The starting design is an 87-residue helical minibinder that rests its second and third helices against the target, a protein annotated as Bacteriocin-protection, YdeI or OmpD-Associated. All structures and outcomes described here are computed predictions, not experimental measurements.

Target sequence: MKFFKNISKIFNRKLTTRSLFCGIGNSEIQENAIWLYKYPFEPSIIYPEKLILADEIESICIEFGTIKVILKNDIVFISAEKKNELKAFADRNLISLSSYNWNWDWILEPYLDTELTKENEERIMMRLQENGFDETEIIEIRNEVEKSMYSYNFDTLLWEWNSLSLLDVLSAMRVTYNKKDDFRKFYKKAIEIENRKRQD

Starting design: GLLAEYEELVAIVANPNLTRQEMSEAATQAVALKFKLADAIDEYIDIVETTSDKEKKARAEKGIEESIELFKGADRQKGILLRKLKS

Here is the predicted structure of the unmutated complex.
């Protein structure tokens, strides 16, 4: 009952469920290129549609759900439904497969429906610090996204989120920002955070 | 249907001996199912908003509720897999 009221509010803003929670446009994977269209994130270099040539792609992450195509200064999402097709695309175009990045998963841990123990938070902080974050920076990032992540989790009665990552935080922030320039700044920061790697 | 896809996903995730690759494939399957369920919810909402038939509206409202529960379930299955791998 409460969910129907929330869905009605979302629809009155002309947002679809898929747009709100999945944040992914459409794609057509060709021999040596990917055509992306109806892409939802305005700050992306491919918004609202663009043909990406295989030689513009630095790597592709096909692990653990929504696929990420890594470009020089952007990360582009492709539907999990296209995993096998995109793996074949990478193989025939000699594009490297990259490992899954956990930075946003770890940053967003407080917003999951599970209890965050002191031991888990300490481990998470250690992992993020190994990737070049300091504790103050992590707290500032969490504070910046807190209100949007709260709206994302609670206003839709999806309180049982058991995994949250880059796509989720971009989806949440996209619908809650007052100004386009604020979201553009956050988008660039979010991509930098996702690309940040171990400093050992 | 989508219920059958969900039941298959649950059965896969219940296997304690999944390899890393099998967990990755199951997580991808879970995410793909969430997308299909989001589309189904949008179709039911359209019916709720456009029909004058009380019975059709009630069936669509039930469809929304059932699809939301499957969406939450698929997300839970993804979460089970990722917790094993995140640490």
């Amino acid at each position: 009952m409460k969910f129907f009221k929330n869905i009605s509010k979302i629809f009155n803003r002309k947002l679809t469920t898929r747009s709100l929670f999945c944040g992914i446009g459409n794609s057509e994977i060709q021999e040596n290129a990917i055509w992306l269209y109806k892409y939802p994130f305005e700050p992306s270099i491919i918004y609202p549609e663009k043909l990406i040539l295989a030689d513009e792609i630095e790597s592709i992450c096909i692990e653990f759900g929504t696929i990420k195509v890594i470009l020089k200064n952007d990360i582009v999402f492709i539907s999990a439904e296209k995993k096998n097709e995109l793996k074949a695309f990478a193989d025939r175009n000699l594009i490297s497969l990259s490992s899954y990045n956990w930075n946003w998963d770890w940053i967003l841990e407080p917003y999951l429906d599970t209890e965050l123990t002191k031991e888990n938070e300490e481990r998470i902080m250690m992992r993020l610090q190994e990737n070049g974050f300091d504790e103050t920076e992590i707290i500032e990032i969490r504070n910046e996204v807190e209100k949007s992540m709260y709206s994302y989790n609670f206003d839709t009665l999806l309180w049982e989120w058991n995994s949250l990552s880059l796509l989720d935080v971009l989806s949440a922030m996209r619908v809650t920002y007052n100004k386009k320039d604020d979201f553009r700044k956050f988008y660039k920061k979010a991509i930098e955070i996702e690309n940040r790697k171990r400093q050992d | 249907g989508l219920l059958a896809e969900y039941e298959e996903l649950v059965a896969i995730v219940a296997n304690p001996n999944l390899t890393r690759q099998e967990m990755s494939e199951a997580a991808t399957q879970a995410v793909a199912l969430k997308f299909k369920l989001a589309d189904a919810i949008d179709e039911y909402i359209d019916i709720v908003e456009t029909t004058s038939d009380k019975e059709k509206k009630a069936r669509a409202e039930k469809g929304i509720e059932e699809s939301i529960e499957l969406f939450k379930g698929a997300d839970r299955q993804k979460g089970i897999l990722l917790r094993k791998l995140k640490s």

The binder's second helix runs from the target loop around Phe64, past Ala80, to Thr17 and Arg18. Its third helix passes target Phe3 and the loop around Leu158 before reaching Trp102 and Glu109. Each candidate makes one substitution in the baseline, the best design so far.

Candidate I68R puts arginine in place of a third-helix isoleucine that lies against target Phe3. The prediction is a far worse binder. Arg68 leaves Phe3 and only grazes target Leu157 and Leu158, and binder Thr28 loses its hydrogen bond to the backbone of target Gly65. A long, charged side chain probably suits this hydrophobic spot poorly, and Ile68 stays.

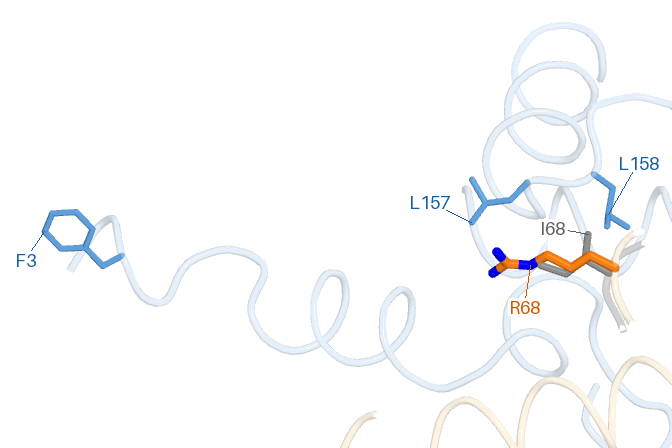
I68R near target Phe3, Leu157 and Leu158, with the old side chain gray, the new one orange and target residues blue. In every panel, a dashed line is a polar contact in that particular model; the text counts only contacts that most of the models share.

G79Y adds a ring to the third helix, where glycine lightly brushes target Asn162 and Ser163. The modelled interaction suffers, so the glycine is kept. Tyr79 hydrogen-bonds to target Thr114 and leans on Trp161, while binder Lys72 comes away from target Leu158. Accommodating the ring may cost more than its new contacts return.

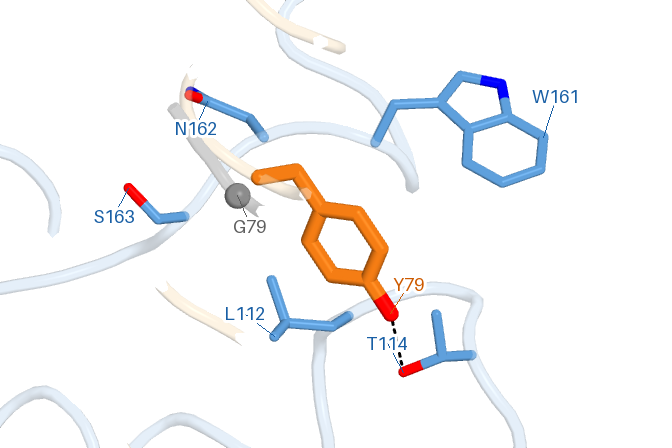
G79Y with target Thr114, Trp161, Asn162 and Ser163.

A32K lengthens a second-helix alanine that sits against target Ala80 and Glu81. Predicted binding strength is higher than for the baseline, and A32K is carried forward. Lys32 touches the same residues, and its positive charge plausibly complements Glu81, although no salt bridge appears. Elsewhere, binder Asp75 gains a hydrogen bond to target Asn162, while binder Phe35 loses its backbone hydrogen bond to target Arg18 and its contact with Ile24.

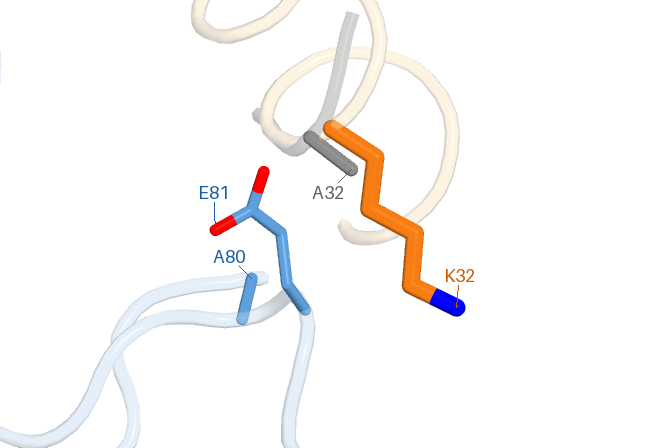
A32K beside target Ala80 and Glu81.

S24Q replaces a second-helix serine that touches target Phe64 and hydrogen-bonds to its backbone. Next to the A32K baseline, this candidate is predicted to bind far worse, and it is dropped. Gln24 contacts target Glu63 and Phe64 without making that bond, and the bond from binder Thr28 to target Gly65 also disappears. Glutamine is polar too, but seems too long for so close an approach.

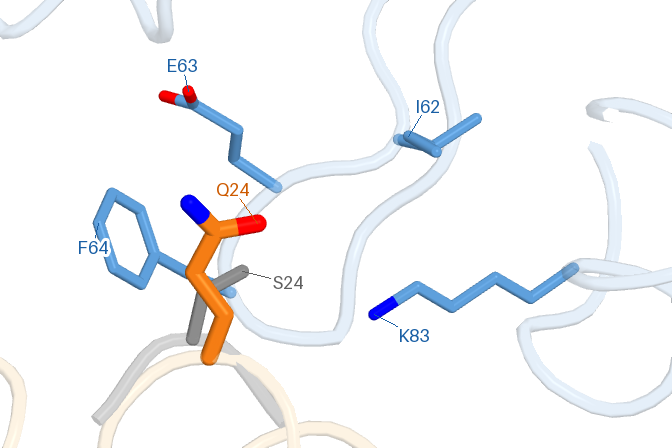
S24Q with target Ile62, Glu63, Phe64 and Lys83.

I45P introduces proline into the second helix, where isoleucine meets target Phe11. Computed binding moves neither clearly up nor down, and the baseline stands. Pro45 still meets Phe11. Proline usually disrupts helices because it lacks a backbone amide hydrogen, and the contacts do not explain why it is tolerated here.

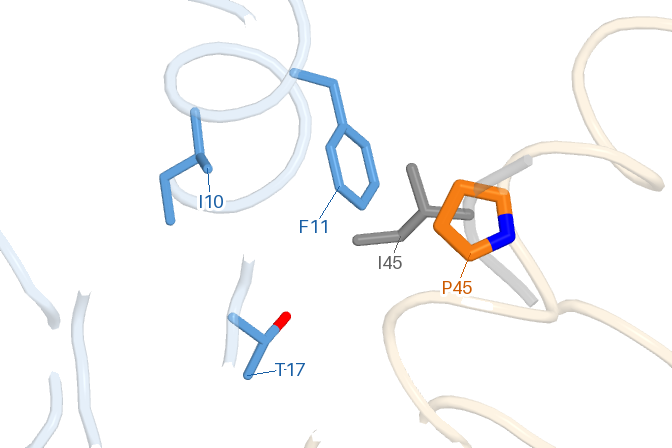
I45P near target Ile10, Phe11 and Thr17.

D42L exchanges a second-helix aspartate for leucine. Asp42 nestles against target Thr16 and Thr17, hydrogen-bonding to the Thr17 side chain and the backbone of Thr17 and Arg18. The candidate behaves as a compromised binder in the prediction and is set aside. Leu42 makes only glancing contact with Thr17, and binder Ala38 and Ile41 lose contacts nearby. The likely cause is that a hydrocarbon side chain cannot accept hydrogen bonds.

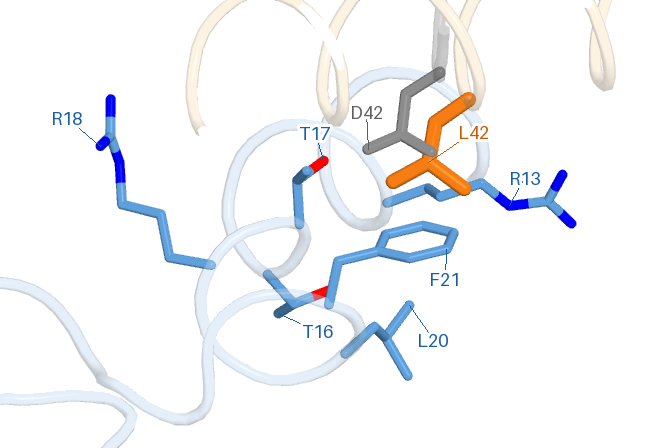
D42L with target Thr16, Thr17 and Arg18.

F71M swaps a third-helix phenylalanine resting on target Leu158 for flexible methionine. Essentially no change in binding is predicted, so Phe71 remains. Met71 lies against target Phe21 instead, and hydrogen bonds from binder Asp42 to target Arg18 and from binder Asp75 to target Asn162 are lost. One hydrophobic contact apparently stands in for another.

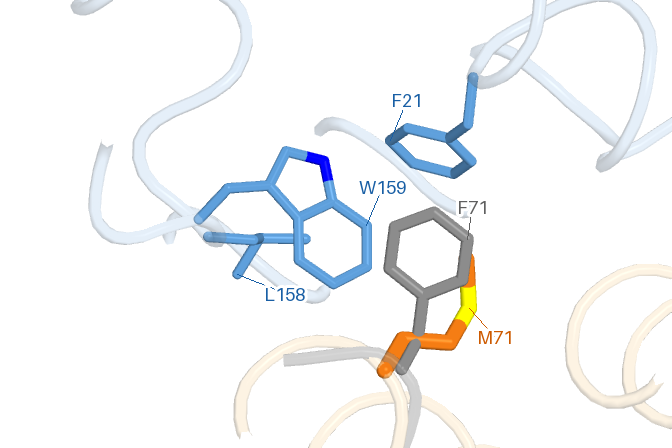
F71M among target Phe21, Leu158 and Trp159.

K86A trims a lysine at the end of the third helix. Lys86 lies along target Trp102, Asp105 and Trp106, hydrogen-bonds through its backbone to Trp106 and forms a salt bridge with Glu109. The predicted interaction weakens, and the substitution is discarded. Ala86 retains only the Trp102 contact, which suggests that lysine's reach, its charge or both are useful here.

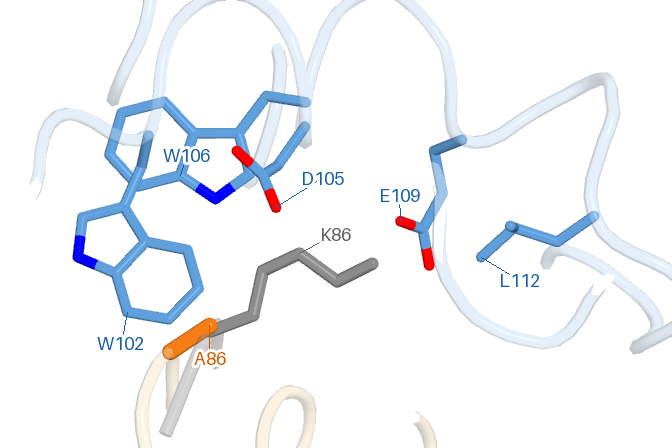
K86A with target Trp102, Asp105, Trp106 and Glu109.

D42Y places tyrosine where the binder's aspartate hydrogen-bonds to target Thr17 and Arg18. Modelled binding strength is lower than for the baseline, which keeps Asp42. Tyr42 touches Thr17 but makes none of those bonds, and binder Ala38 and Ile41 lose their hold on this segment. New contacts with target Phe4, Ser8 and Phe11 seem not to compensate. As with leucine, the missing hydrogen bonds are the probable cause.

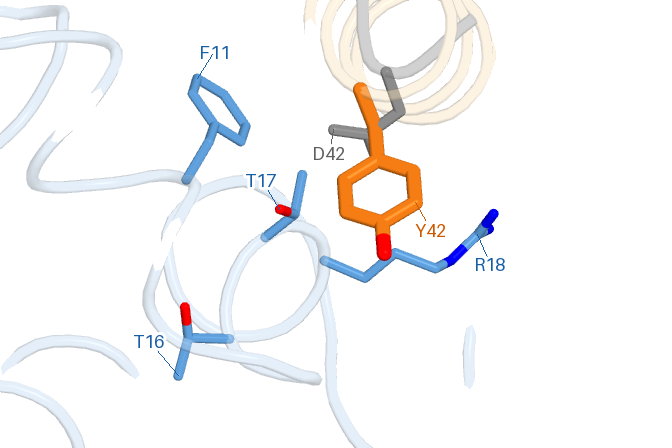
D42Y near target Phe11, Thr16, Thr17 and Arg18.

F71Y adds a hydroxyl to the binder ring that contacts target Leu158. This candidate is expected to bind about as well as the baseline and is not adopted. Tyr71 keeps Leu158 and also reaches target Phe21. Together with F71M, this suggests that the site accepts various large, mostly nonpolar side chains.

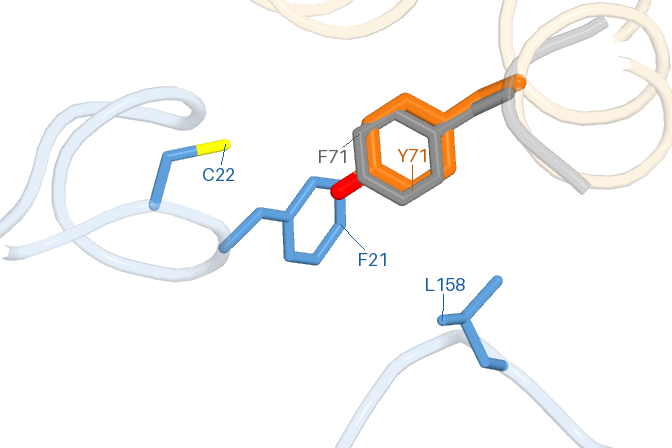
F71Y with target Phe21, Cys22 and Leu158.

K86R substitutes arginine for the lysine that spans target Trp102, Asp105 and Trp106 and pairs with Glu109. Predicted binding shows no clear shift, leaving Lys86 in place. Arg86 gives up Asp105 but preserves the tryptophan contacts, the backbone hydrogen bond and the salt bridge. Set against alanine, this implies a preference for a long, positive side chain.

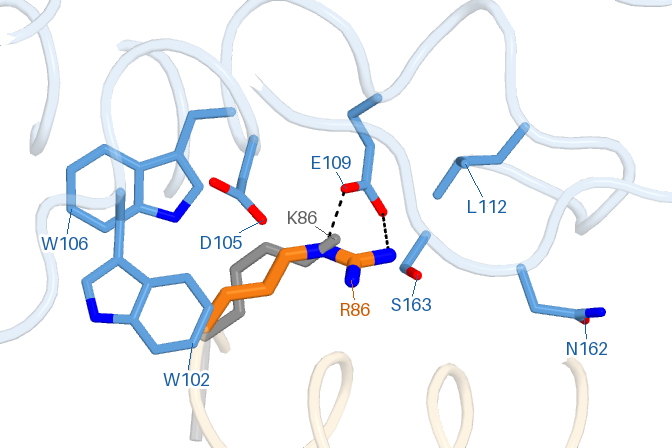
K86R beside target Trp102, Asp105, Trp106 and Glu109.

S24M puts methionine in place of the serine bonded to the backbone of target Phe64. The candidate is modelled as a poorer binder and is not retained. Met24 touches target Glu63 and Phe64 without the hydrogen bond, and binder Arg20 loses both its salt bridge to Glu63 and its contact with Phe64. Whether polar or nonpolar, a longer side chain appears unable to reproduce serine's fit.

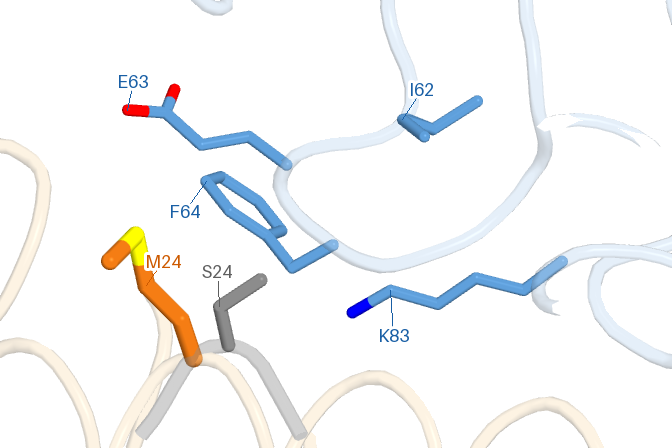
S24M near target Ile62, Glu63, Phe64 and Lys83.

T28Q extends a second-helix threonine that hydrogen-bonds to the backbone of target Gly65 and touches Lys83. The computed result is a far worse binder, so Thr28 stays. Gln28 keeps these interactions and adds a hydrogen bond to the backbone of target Ile62, while binder Lys86 loses contact with target Asp105. The contacts do not explain so large a drop, though fitting a longer, more flexible side chain here may carry a cost.

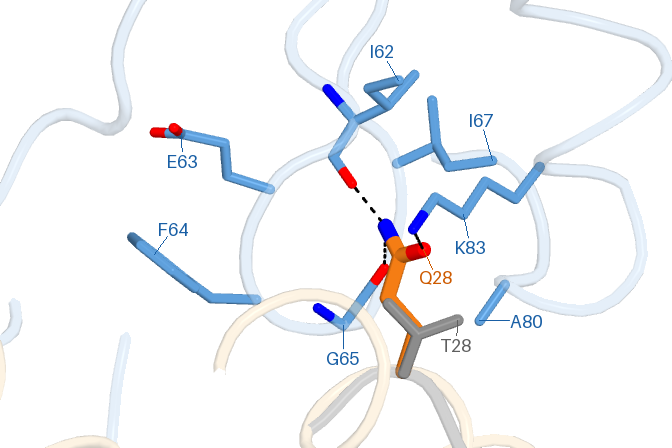
T28Q with target Ile62, Gly65 and Lys83.

A38L enlarges a second-helix alanine tucked against target Thr17 and Arg18. The predicted interaction is largely unaffected, and the baseline holds. Leu38 contacts target Phe21 instead. Binder Asp42 and Asp46 gain salt bridges to target Arg18, while binder Val31 loses target Ala80 and binder Phe35 loses target Arg18 and Cys22. These gains and losses may roughly cancel.

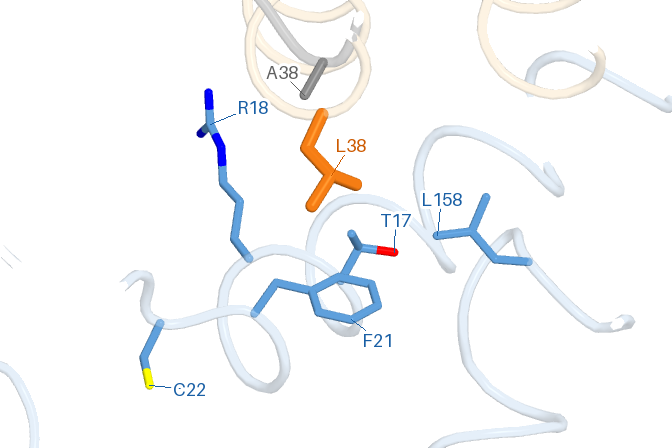
A38L among target Thr17, Arg18, Phe21 and Cys22.

F35E brings a carboxylate to the middle of the second helix, where phenylalanine lies against target Arg18, Cys22, Ser79 and Glu81. Predicted binding strength is far higher than for the baseline, and the substitution is kept. Glu35 fits among target Cys22, Ile24, Ser79 and Ala80, hydrogen-bonding to Ser79 and the backbone of Ala80. It probably satisfies polar groups that the ring could only cover, outweighing hydrogen bonds lost at binder Thr28, Asp75 and Lys86.

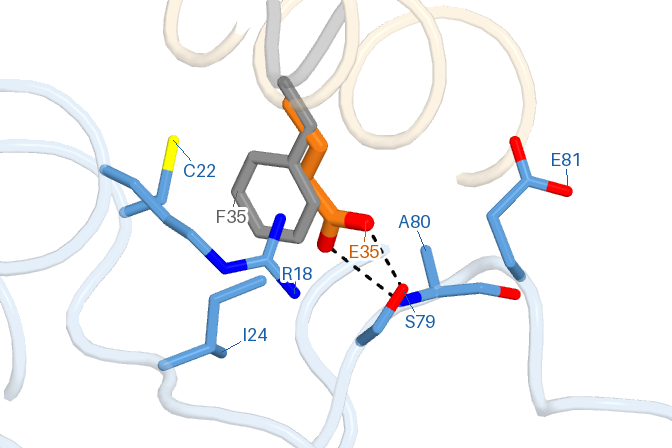
F35E with target Arg18, Cys22, Ile24, Ser79, Ala80 and Glu81.

The best design overall is A32K/F35E. It is predicted to bind far better than the starting design, and its interface is modelled with confidence.

Final design: GLLAEYEELVAIVANPNLTRQEMSEAATQAVKLKEKLADAIDEYIDIVETTSDKEKKARAEKGIEESIELFKGADRQKGILLRKLKS

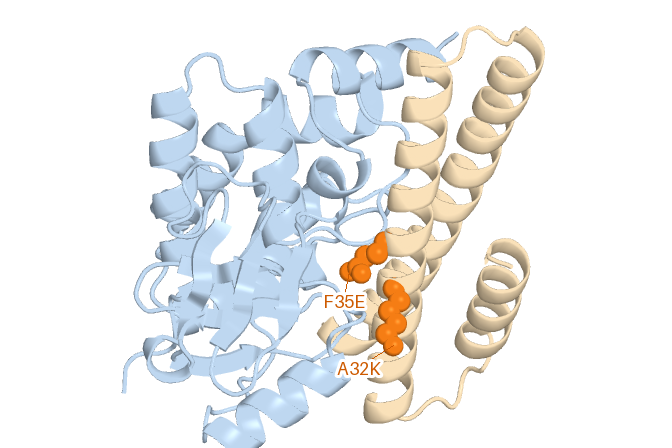
The whole final complex, with the target pale blue, the binder pale orange and the A32K/F35E side chains as orange spheres.

Against this target, the predictions favor a second helix whose polar side chains meet exposed backbone at the appropriate distance. On the binder, that means a small serine at position 24 for target Phe64, glutamate at 35 for target Ser79 and Ala80, and aspartate at 42 for target Thr17 and Arg18. They also favor lysine at 32 beside target Glu81, and compact threonine at 28, which hydrogen-bonds to target Lys83 in the final design.

On the third helix, they favor hydrophobic isoleucine at 68 against target Phe3, and lysine or arginine at 86 to cover target Trp102 and Trp106 and pair with Glu109. Binder positions 38, 45 and 71 tolerate the substitutions tried, without clear gain. The changes to avoid are longer side chains at 24 and 28, loss of the carboxylate at 42, arginine at 68, a bulky ring at 79 and truncation at 86. Added contacts alone are a poor guide, since G79Y and T28Q both form new hydrogen bonds yet lower predicted binding.